# Designing a nanobody against a winged helix-turn-helix transcriptional regulator from Candidatus Borkfalkia

Target sequence, possibly one domain of the full protein: MRAIRLESMQNLHVAELNVLVILIDRLGTESKRLDYAELAEELGYSRNTIKYNIDKLAEAGLISKAGGKLTVIQDIFVEMPTG

Starting nanobody sequence: QVQLVESGGGLVQAGGSLRLSCAVSGRTSSTYLMGWFRQAPGKEREFVAGILWSGSLAYVADSAKGRFTISRDNAKNSVYLQMDSLKPEDTALYYCAARLRGGTGPIFTASGLNYWGQGTQVTVSS

Structure prediction before any mutation:
Amino acid sequence: MRAIRLESMQNLHVAELNVLVILIDRLGTESKRLDYAELAEELGYSRNTIKYNIDKLAEAGLISKAGGKLTVIQDIFVEMPTG
Amino acid sequence: QVQLVESGGGLVQAGGSLRLSCAVSGRTSSTYLMGWFRQAPGKEREFVAGILWSGSLAYVADSAKGRFTISRDNAKNSVYLQMDSLKPEDTALYYCAARLRGGTGPIFTASGLNYWGQGTQVTVSS
């Protein structure tokens, strides 16, 4: 089971974290186009807020944007001890 | 409809361990994320740990990082919170909560969760 690095989490605003988690769920290891309006409705944000936070996550190196598709950068994860 | 039942709380000395369980029943196919929250007397309910129902990600709040582990058992439809190196400040009522697809609101706040258990008390003595 994987977790986000502590350093990556400490630099995230709450809105950025909410967006990142939903991207991880929707994307997994794939590169896909996502409907920002659907994400906004689910998180209770405006579409502009979703776009802003996606741009911030990309600037932080946590996701990449290429060709209209989004990808979660996989080296943000570390292996969690299993209980 | 989803039903959540916590168990495993109790009284433990500082440095000890407890394992909380959350049995999930009902229509679990729409469950998206499970989480543990806690509420100490006089404080707001706070996020402790969460796990995507797929098992692809677990996330633990900074206050519990390195001490608590969240896990899921698909066969038993259960979510667990393993709590090690417990401190008196971990004393709280611990809740299991579920967010379903179609739910709205921010993920890591009480308002973003659709279903809640009744809570299980954890008391850590010094």
């Amino acid at each position: 089971m994987r977790a986000i690095r502590l350093e990556s989490m400490q630099n995230l605003h709450v809105a950025e974290l909410n967006v990142l988690v939903i991207l991880i769920d929707r994307l997994g290891t794939e590169s896909k186009r996502l409907d920002y309006a659907e994400l906004a409705e689910e998180l209770g944000y405006s579409r502009n807020t979703i776009k802003y936070n996606i741009d911030k996550l990309a600037e932080a190196g946590l996701i990449s944007k290429a060709g209209g598709k989004l990808t979660v950068i996989q080296d943000i994860f570390v292996e969690m001890p299993t209980g | 409809q989803v039903q959540l039942v916590e168990s495993g709380g109790g009284l433990v000395q500082a440095g000890g361990s407890l394992r909380l369980s959350c049995a999930v029943s009902g229509r679990t196919s729409s469950t998206y994320l499970m989480g543990w929250f806690r509420q100490a007397p006089g404080k707001e309910r706070e996020f402790v740990a969460g796990i995507l129902w797929s098992g692809s990600l677990a996330y633990v709040a900074d206050s519990a990082k390195g001490r608590f582990t969240i896990s899921r058992d698909n066969a038993k439809n259960s979510v667990y919170l393993q709590m090690d190196s417990l401190k008196p400040e971990d004393t709280a009522l611990y809740y299991c909560a579920a967010r379903l697809r179609g739910g709205t609101g921010p993920i890591f706040t009480a308002s973003g969760l659709n279903y809640w258990g009744q809570g299980t008390q954890v008391t850590v003595s010094s």

Every structure and every outcome described here is a computer prediction, not a laboratory measurement. Residues are numbered sequentially along each chain as shown.

## Trial 1: leucine in place of Ile107

The starting design is the first template, the design each new candidate is built from and compared with. Ile107 sits in CDR3. Its backbone hydrogen-bonds to the target's Asn18, and its side chain rests against Val21 and Leu43. The mutation keeps the side chain greasy and changes only its branching.

The predicted effect is neutral, and the template stays as it was. In the model, Leu107 keeps all of these contacts and also touches Asn18, while the binder's Leu57 picks up Val21. The likely reason for the tie is that the two side chains are alike in size and polarity.

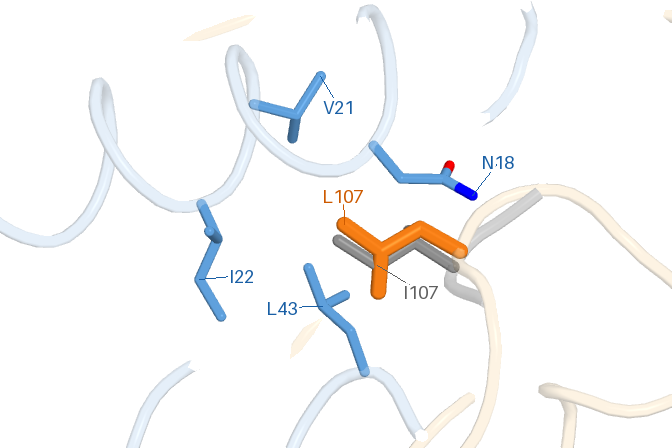
Close-up of leucine in place of Ile107, with the old side chain in gray, the new one in orange and the target's Asn18, Val21, Ile22 and Leu43 in blue. Throughout, dashed lines are the polar contacts of just the one model drawn; a bond that most other predictions lack is treated as absent in the text.

## Trial 2: asparagine in place of Leu52

Leu52, in CDR2, lightly touches Val21, Ile24 and Asp25 on a target helix. The mutation swaps a greasy side chain for a polar one of similar size.

This candidate is a poorer predicted binder, so the template is kept. The model finds no placement of the variant it can trust, which leaves no new contacts to read. A plausible cause is that a polar amide suits Val21 and Ile24 less well than leucine does.

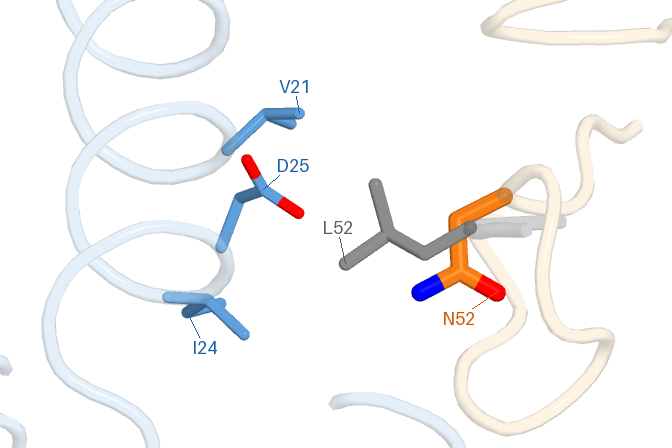
Close-up of asparagine in place of Leu52, with the target's Val21, Ile24 and Asp25.

## Trial 3: asparagine in place of Gly105, serine in place of Pro106

Both mutations fall in CDR3. Gly105 pairs with the target's Glu42 through a backbone-to-backbone hydrogen bond. Pro106 makes only slight contact with Asn18, Leu43 and Tyr45.

The candidate ranks lower in the predictions and is set aside. Its docked position is uncertain, so the fate of the Glu42 bond is unknown. Glycine may matter here because it has no side chain to crowd the target, but the two mutations came together and neither can be blamed alone.

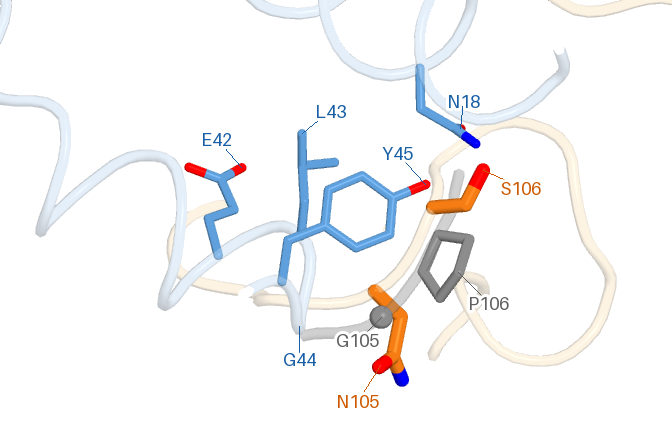
Close-up of serine in place of Pro106 and asparagine in place of Gly105, laid onto the earlier design's pose, with the target's Asn18, Glu42, Leu43, Gly44 and Tyr45.

## Trial 4: isoleucine in place of Thr31

Thr31 lies in CDR1 and has no steady contact with the target. The mutation trades a small polar side chain for a larger, greasy one.

The candidate is expected to be a weaker binder, and the template does not change. Again the model cannot place the variant reliably. Since Thr31 touches nothing on the target, the contacts do not explain the loss.

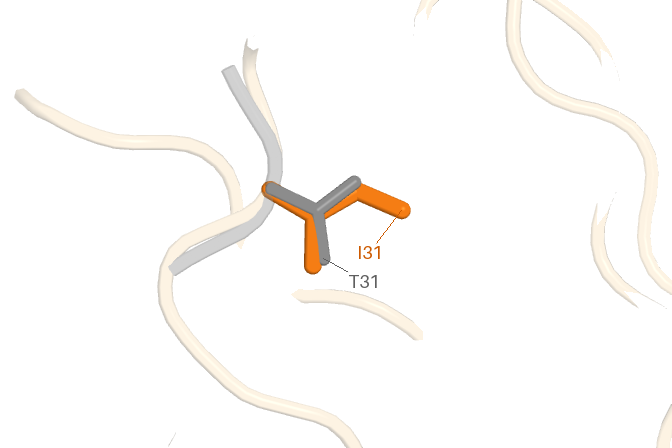
Close-up of isoleucine in place of Thr31, laid onto the earlier design's pose, where no target residue is close enough to be drawn.

## Trial 5: phenylalanine in place of Tyr32 and Tyr59, valine in place of Leu57 and Phe108

Four mutations arrive together. Tyr32, in CDR1, lies against the target's Asp25. In CDR2, Leu57 touches Ala3, Ile4 and Ile24, and Tyr59 touches Met9 and Leu17. Phe108, in CDR3, covers Leu17 and Val21.

The predicted effect is strongly positive, and this candidate becomes the new template, carrying all four mutations. Phe32 stays on Asp25. Val57 moves to Phe77, and Phe59 now reaches Ile4, Met9, Leu17 and Val21. Val108 keeps Leu17, loses Val21 and adds a backbone hydrogen bond to Asn18. Nearby, Leu52 settles on Val21, Ser56 gains Met1, and Ala58 exchanges Met1 for Ala3.

Losing the hydroxyl at position 59 probably suits its greasy surroundings, but the gain belongs to the set, as no single mutation is isolated.

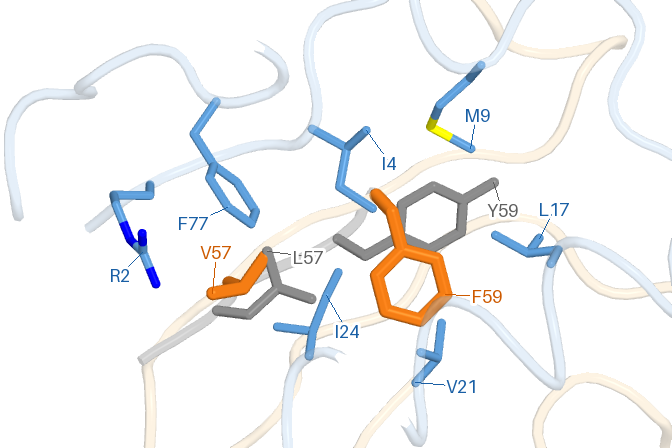
Close-up of valine in place of Leu57 and phenylalanine in place of Tyr59, with the target's Arg2, Ile4, Met9, Leu17, Val21, Ile24 and Phe77.

## Trial 6: arginine in place of Leu52, tyrosine in place of Gly105

In the current template, Leu52 lies firmly against Val21, Ile24 and Asp25, and Gly105 still shares its backbone hydrogen bond with Glu42. The candidate puts a long, charged side chain at the first position and a bulky aromatic one at the second.

It is a far poorer predicted binder, and the template stands. No dependable pose emerges. Arginine could in principle attract Asp25, but its charge is a poor match for Val21 and Ile24, which may be part of the problem; the share due to Tyr105 cannot be separated.

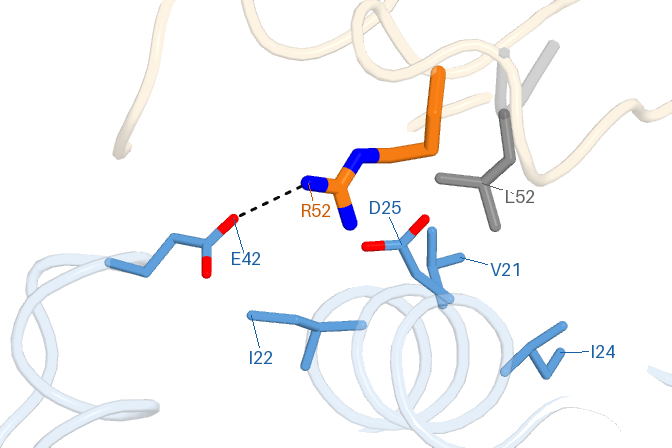
Close-up of arginine in place of Leu52, with the target's Val21, Ile22, Ile24, Asp25 and Glu42.

## Trial 7: glutamate in place of Ser54, arginine in place of Gly105, glycine in place of Pro106, leucine in place of Ile107

Ser54, in CDR2, grazes Asp25. The other three mutations are neighbors in CDR3: Gly105 bonds to Glu42, Pro106 brushes Asn18, Leu43 and Tyr45, and Ile107 bonds to Asn18 while covering Val21, Ile22 and Leu43.

The candidate ranks far lower in the predictions and is not carried forward. The model gives no firm placement for any of the new residues. Glu54 would bring a negative charge close to the negative Asp25, a likely handicap, though four simultaneous mutations leave the main cause open.

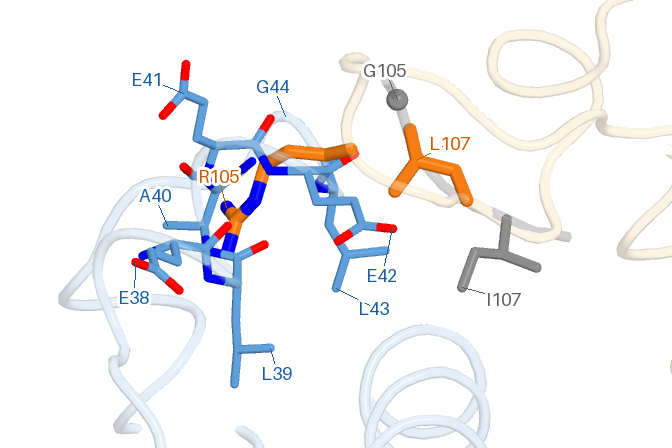
Close-up of leucine in place of Ile107 and arginine in place of Gly105, laid onto the earlier design's pose, with target residues from Glu38 to Tyr45, including Glu42 and Leu43.

## Trial 8: histidine in place of Gly105, lysine in place of Val108

Gly105 holds its backbone bond to Glu42. Val108 rests on Leu17, and its backbone bonds to Asn18. One mutation adds a ring where there was no side chain, and the other replaces a small greasy group with a long, positively charged one.

The predicted effect is strongly negative, and the template remains. The variant's pose is unreliable, so its contacts cannot be listed. Lysine's charge is probably unwelcome against Leu17, but the histidine may contribute as well.

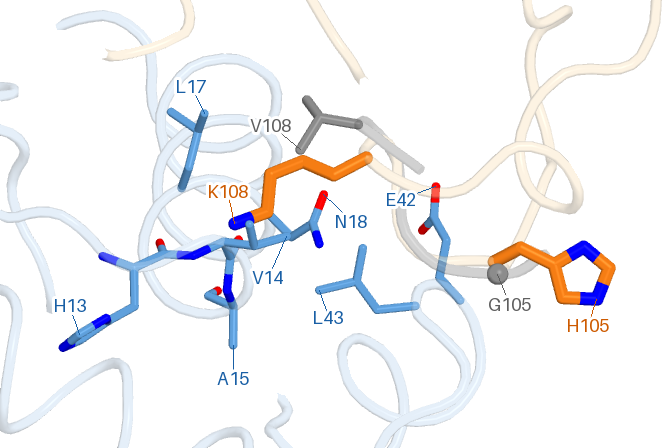
Close-up of lysine in place of Val108 and histidine in place of Gly105, laid onto the earlier design's pose, with the target's His13, Val14, Ala15, Leu17, Asn18, Glu42 and Leu43.

## Trial 9: tyrosine in place of Leu33, aspartate in place of Ser54, alanine in place of Gly105, serine in place of Pro106

Leu33, in CDR1, just reaches Val21, and Ser54 grazes Asp25. Gly105 bonds to Glu42, and Pro106 lightly meets Asn18, Leu43 and Tyr45. Alanine is the smallest side chain that can replace glycine.

This candidate is expected to be a much weaker binder, so it is dropped. Where it would sit on the target is unclear. Asp54 would face Asp25 with the same charge, which may hurt, but nothing here separates the four mutations.

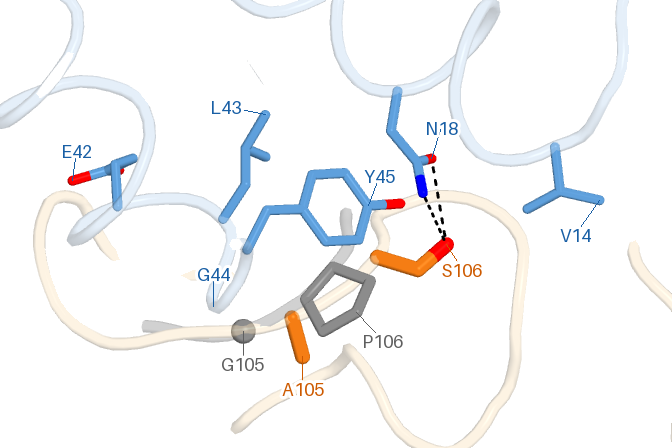
Close-up of alanine in place of Gly105 and serine in place of Pro106, with the target's Val14, Asn18, Glu42, Leu43, Gly44 and Tyr45.

## Trial 10: glutamine in place of Gly55, tyrosine in place of Arg101

Gly55, in CDR2, has no steady target contact. Arg101, in CDR3, forms a salt bridge with Asp25 but also lies near Arg26, which carries the same positive charge.

The candidate is a better predicted binder and becomes the new template, with both mutations kept. Gln55 now touches Ile24. Tyr101 hydrogen-bonds to Asp25 and lies against it. Phe32 adds Ile22, Val57 adds Ile4, and Ser54 gains a hydrogen bond to Asp25, while Ser56 lets go of Met1.

Tyrosine may help by holding Asp25 without placing a positive charge beside Arg26, though the improvement is shared with Gln55.

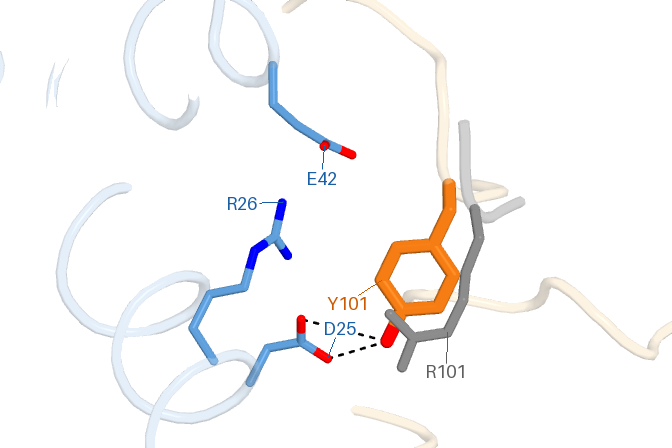
Close-up of tyrosine in place of Arg101, with the target's Asp25, Arg26 and Glu42.

## Trial 11: aspartate in place of Leu52, tyrosine in place of Phe59

Leu52 covers Val21, Ile24 and Asp25. Phe59 lies on Ile4, Met9 and Val21. The second mutation returns position 59 to the residue of the starting design.

The candidate ranks far lower in the predictions, and the template holds. No trustworthy pose is found. Asp52 would set a negative charge near Asp25 and among greasy residues, a probable source of trouble, but the effect of Tyr59 is not isolated.

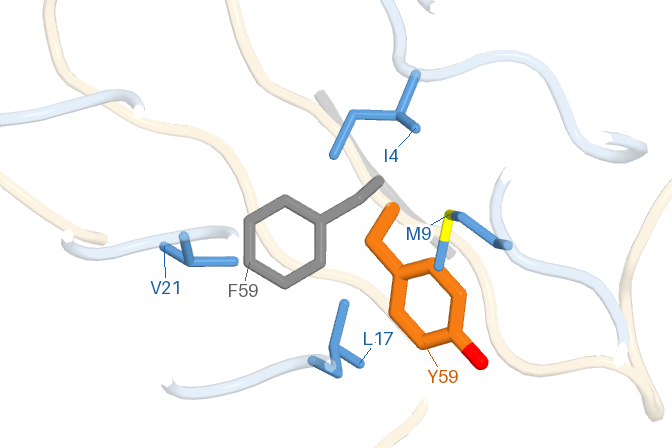
Close-up of tyrosine in place of Phe59, laid onto the earlier design's pose, with the target's Ile4, Met9, Leu17 and Val21.

## Trial 12: isoleucine in place of Thr104

Thr104, in CDR3, uses its side chain to hydrogen-bond to the backbone of the target's Glu41. Isoleucine cannot make that bond.

The predicted effect is close to nil, and the template is unchanged. Ile104 only skims Glu41, Glu42 and Gly44. The lost hydrogen bond apparently counts for little, perhaps because the bulkier side chain makes up for it with loose contact.

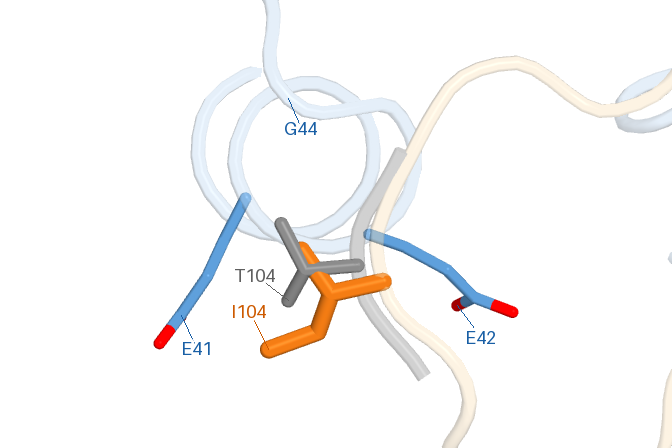
Close-up of isoleucine in place of Thr104, with the target's Glu41, Glu42 and Gly44.

## Trial 13: aspartate in place of Gly103

Gly103, in CDR3, makes faint contact with Glu41 and Glu42. The mutation adds a negative charge near two residues that are themselves negative.

The candidate is expected to be a stronger binder, and it becomes the new template. Asp103 itself has only a faint contact with Glu42. The changes lie around it: Phe32 gains Val21, and Thr104 now rests on Glu42. As a lone mutation, Asp103 earns the credit, but these small shifts do not really explain why it helps.

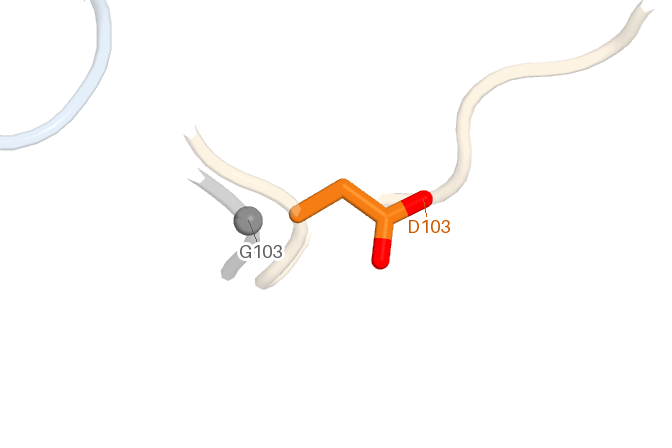
Close-up of aspartate in place of Gly103, where no target residue is close enough to be drawn.

## Trial 14: proline in place of Leu52, glycine in place of Gln55, tyrosine in place of Phe59, tyrosine in place of Leu113

Leu52 covers Val21, Ile24 and Asp25, Gln55 touches Ile24, and Phe59 spans Ile4, Met9, Leu17 and Val21. Leu113, in CDR3, has no steady target contact.

The predicted effect is strongly negative, and the template is retained. The binder shifts to a different pose. Pro52 meets Leu17 and Val21, Gly55 barely reaches Met1, and Tyr59 keeps only Met9 and Leu17. Tyr113 still touches nothing steadily. Shrinking CDR2's grip on the target probably contributes, but the mutations cannot be ranked against one another.

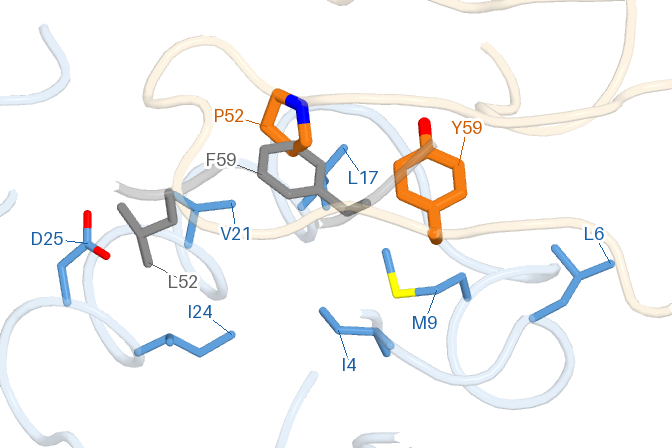
Close-up of tyrosine in place of Phe59 and proline in place of Leu52, with the target's Ile4, Leu6, Met9, Leu17, Val21, Ile24 and Asp25.

## Trial 15: tryptophan in place of Ser56, glutamine in place of Gly105

Ser56, in CDR2, shares a backbone-to-backbone hydrogen bond with the target's Arg2. Gly105 does the same with Glu42.

The candidate is a far poorer predicted binder and goes no further. Trp56 lies on Met1 but no longer bonds to Arg2. Gln105 keeps the Glu42 bond, and Arg99 even forms a salt bridge with Glu42. Against that, Phe32 loses Val21, Thr104 loses Glu42 and Ile107 loses Ile22. Tryptophan's bulk may disturb the strand contact, yet the contacts alone do not account for so large a drop.

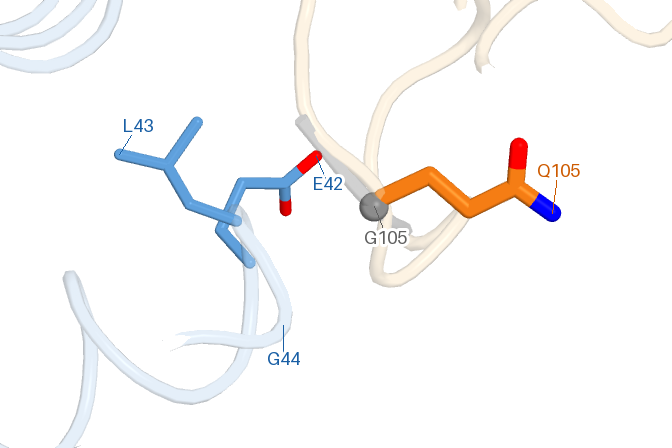
Close-up of glutamine in place of Gly105, with the target's Glu42, Leu43 and Gly44.

## Trial 16: lysine in place of Arg99

Arg99, in CDR3, hydrogen-bonds through its side chain to the backbone of Glu42. Lysine keeps the positive charge but has a different end group.

The candidate ranks lower in the predictions, and the template stays. Lys99 has no steady target contact, and Thr104 also loses Glu42, while Gln55 gains a hydrogen bond to the backbone of Asp25. Since charge is conserved, the loss probably reflects the missing arginine hydrogen bond.

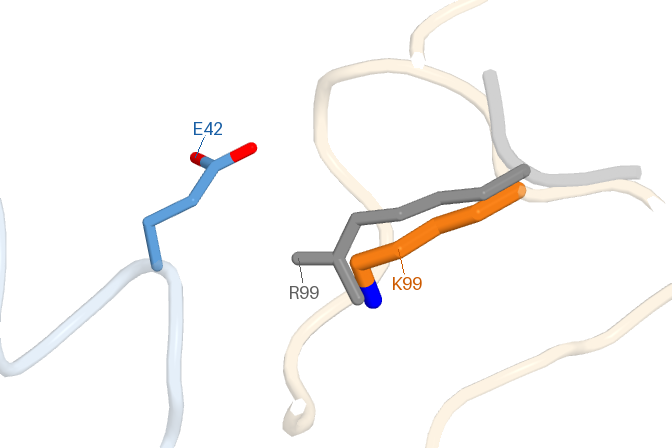
Close-up of lysine in place of Arg99, with the target's Glu42.

## Trial 17: arginine in place of Ile51, tyrosine in place of Thr104

Ile51, in CDR2, lies on Met1, and Thr104 rests on Glu42. The candidate places a charged side chain at one site and a large aromatic one at the other.

It is expected to be a much weaker binder and is rejected. Arg51 still touches Met1, but Tyr104 only skims Glu41, Glu42 and Gly44. Phe32 loses Val21, Gln55 loses Ile24, and Val57 trades Ile4 for Ile24. A charged group is probably a poorer partner for Met1 than isoleucine, though Tyr104 may share the blame.

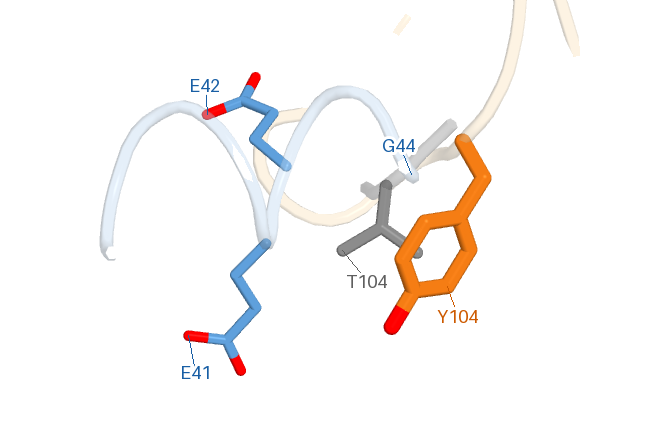
Close-up of tyrosine in place of Thr104, with the target's Glu41, Glu42 and Gly44.

## Trial 18: aspartate in place of Tyr101, arginine in place of Gly105

Tyr101 hydrogen-bonds to Asp25 and lies against it. Gly105 keeps its backbone bond to Glu42.

The predicted effect is strongly negative, and the template is not replaced. Asp101 has no steady target contact, and Arg105 merely brushes Glu42 and Leu43, without the backbone bond. Arg99 also loses its bond to Glu42. Like charges at Asp101 and the target's Asp25 probably work against each other, alongside whatever harm Arg105 does.

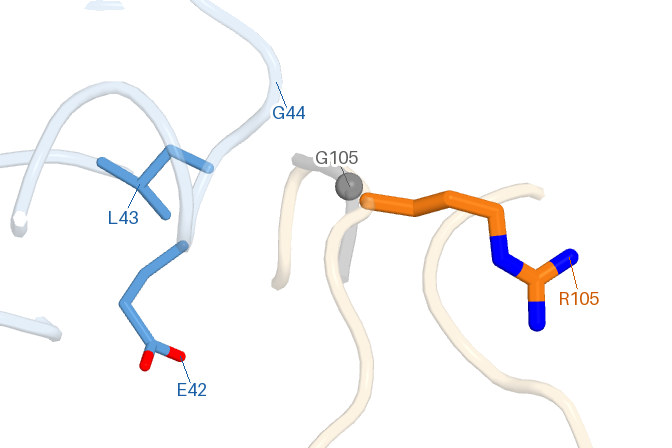
Close-up of arginine in place of Gly105, with the target's Glu42, Leu43 and Gly44.

## The best design

The best predicted binder overall is the candidate from Trial 13, which ranks far above the starting design. It carries Phe32, Gln55, Val57, Phe59, Tyr101, Asp103 and Val108.

Final nanobody sequence: QVQLVESGGGLVQAGGSLRLSCAVSGRTSSTFLMGWFRQAPGKEREFVAGILWSQSVAFVADSAKGRFTISRDNAKNSVYLQMDSLKPEDTALYYCAARLYGDTGPIVTASGLNYWGQGTQVTVSS

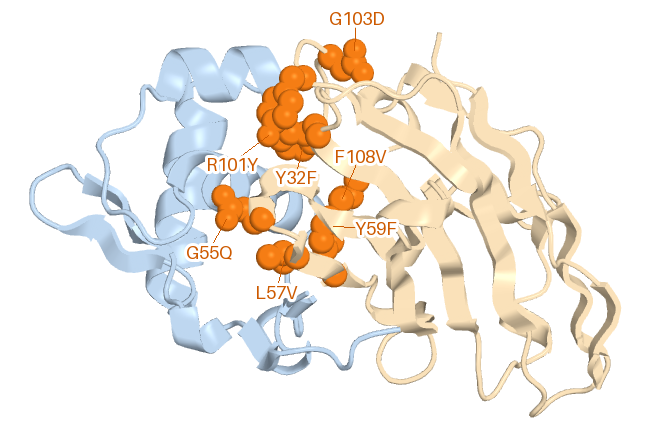
The whole final complex, with the target in pale blue, the binder in pale orange and the side chains that differ from the starting design as orange spheres.

## What this target wants from a binder

The predictions favor a greasy CDR2 center. Leu52 covers Val21, Ile24 and Asp25, and all four replacements rank lower, though only asparagine was tried alone. Phe59 and Val57 suit the surface around Ile4, but their support comes from grouped mutations. Ile51 on Met1 and a small Ser56 beside Arg2 also look worth keeping, on the evidence of one paired trial each.

Around Asp25, they favor Tyr101, with Ser54 and Phe32 nearby. Acidic residues at 54 or 101 appear only in losing combinations, and like charge is a sensible reason to avoid them.

In CDR3, Arg99 is best kept, since even lysine alone ranks lower. Gly105 is the safest choice beside Glu42: every replacement sits in a losing candidate, but always with other mutations. Position 107 accepts isoleucine or leucine about equally, and Val108 seems preferable to a charged lysine. Thr104 tolerates isoleucine, while Asp103 helps for reasons the contacts leave unclear. Finally, Thr31 is a reminder that a residue with no target contact can still matter to the prediction.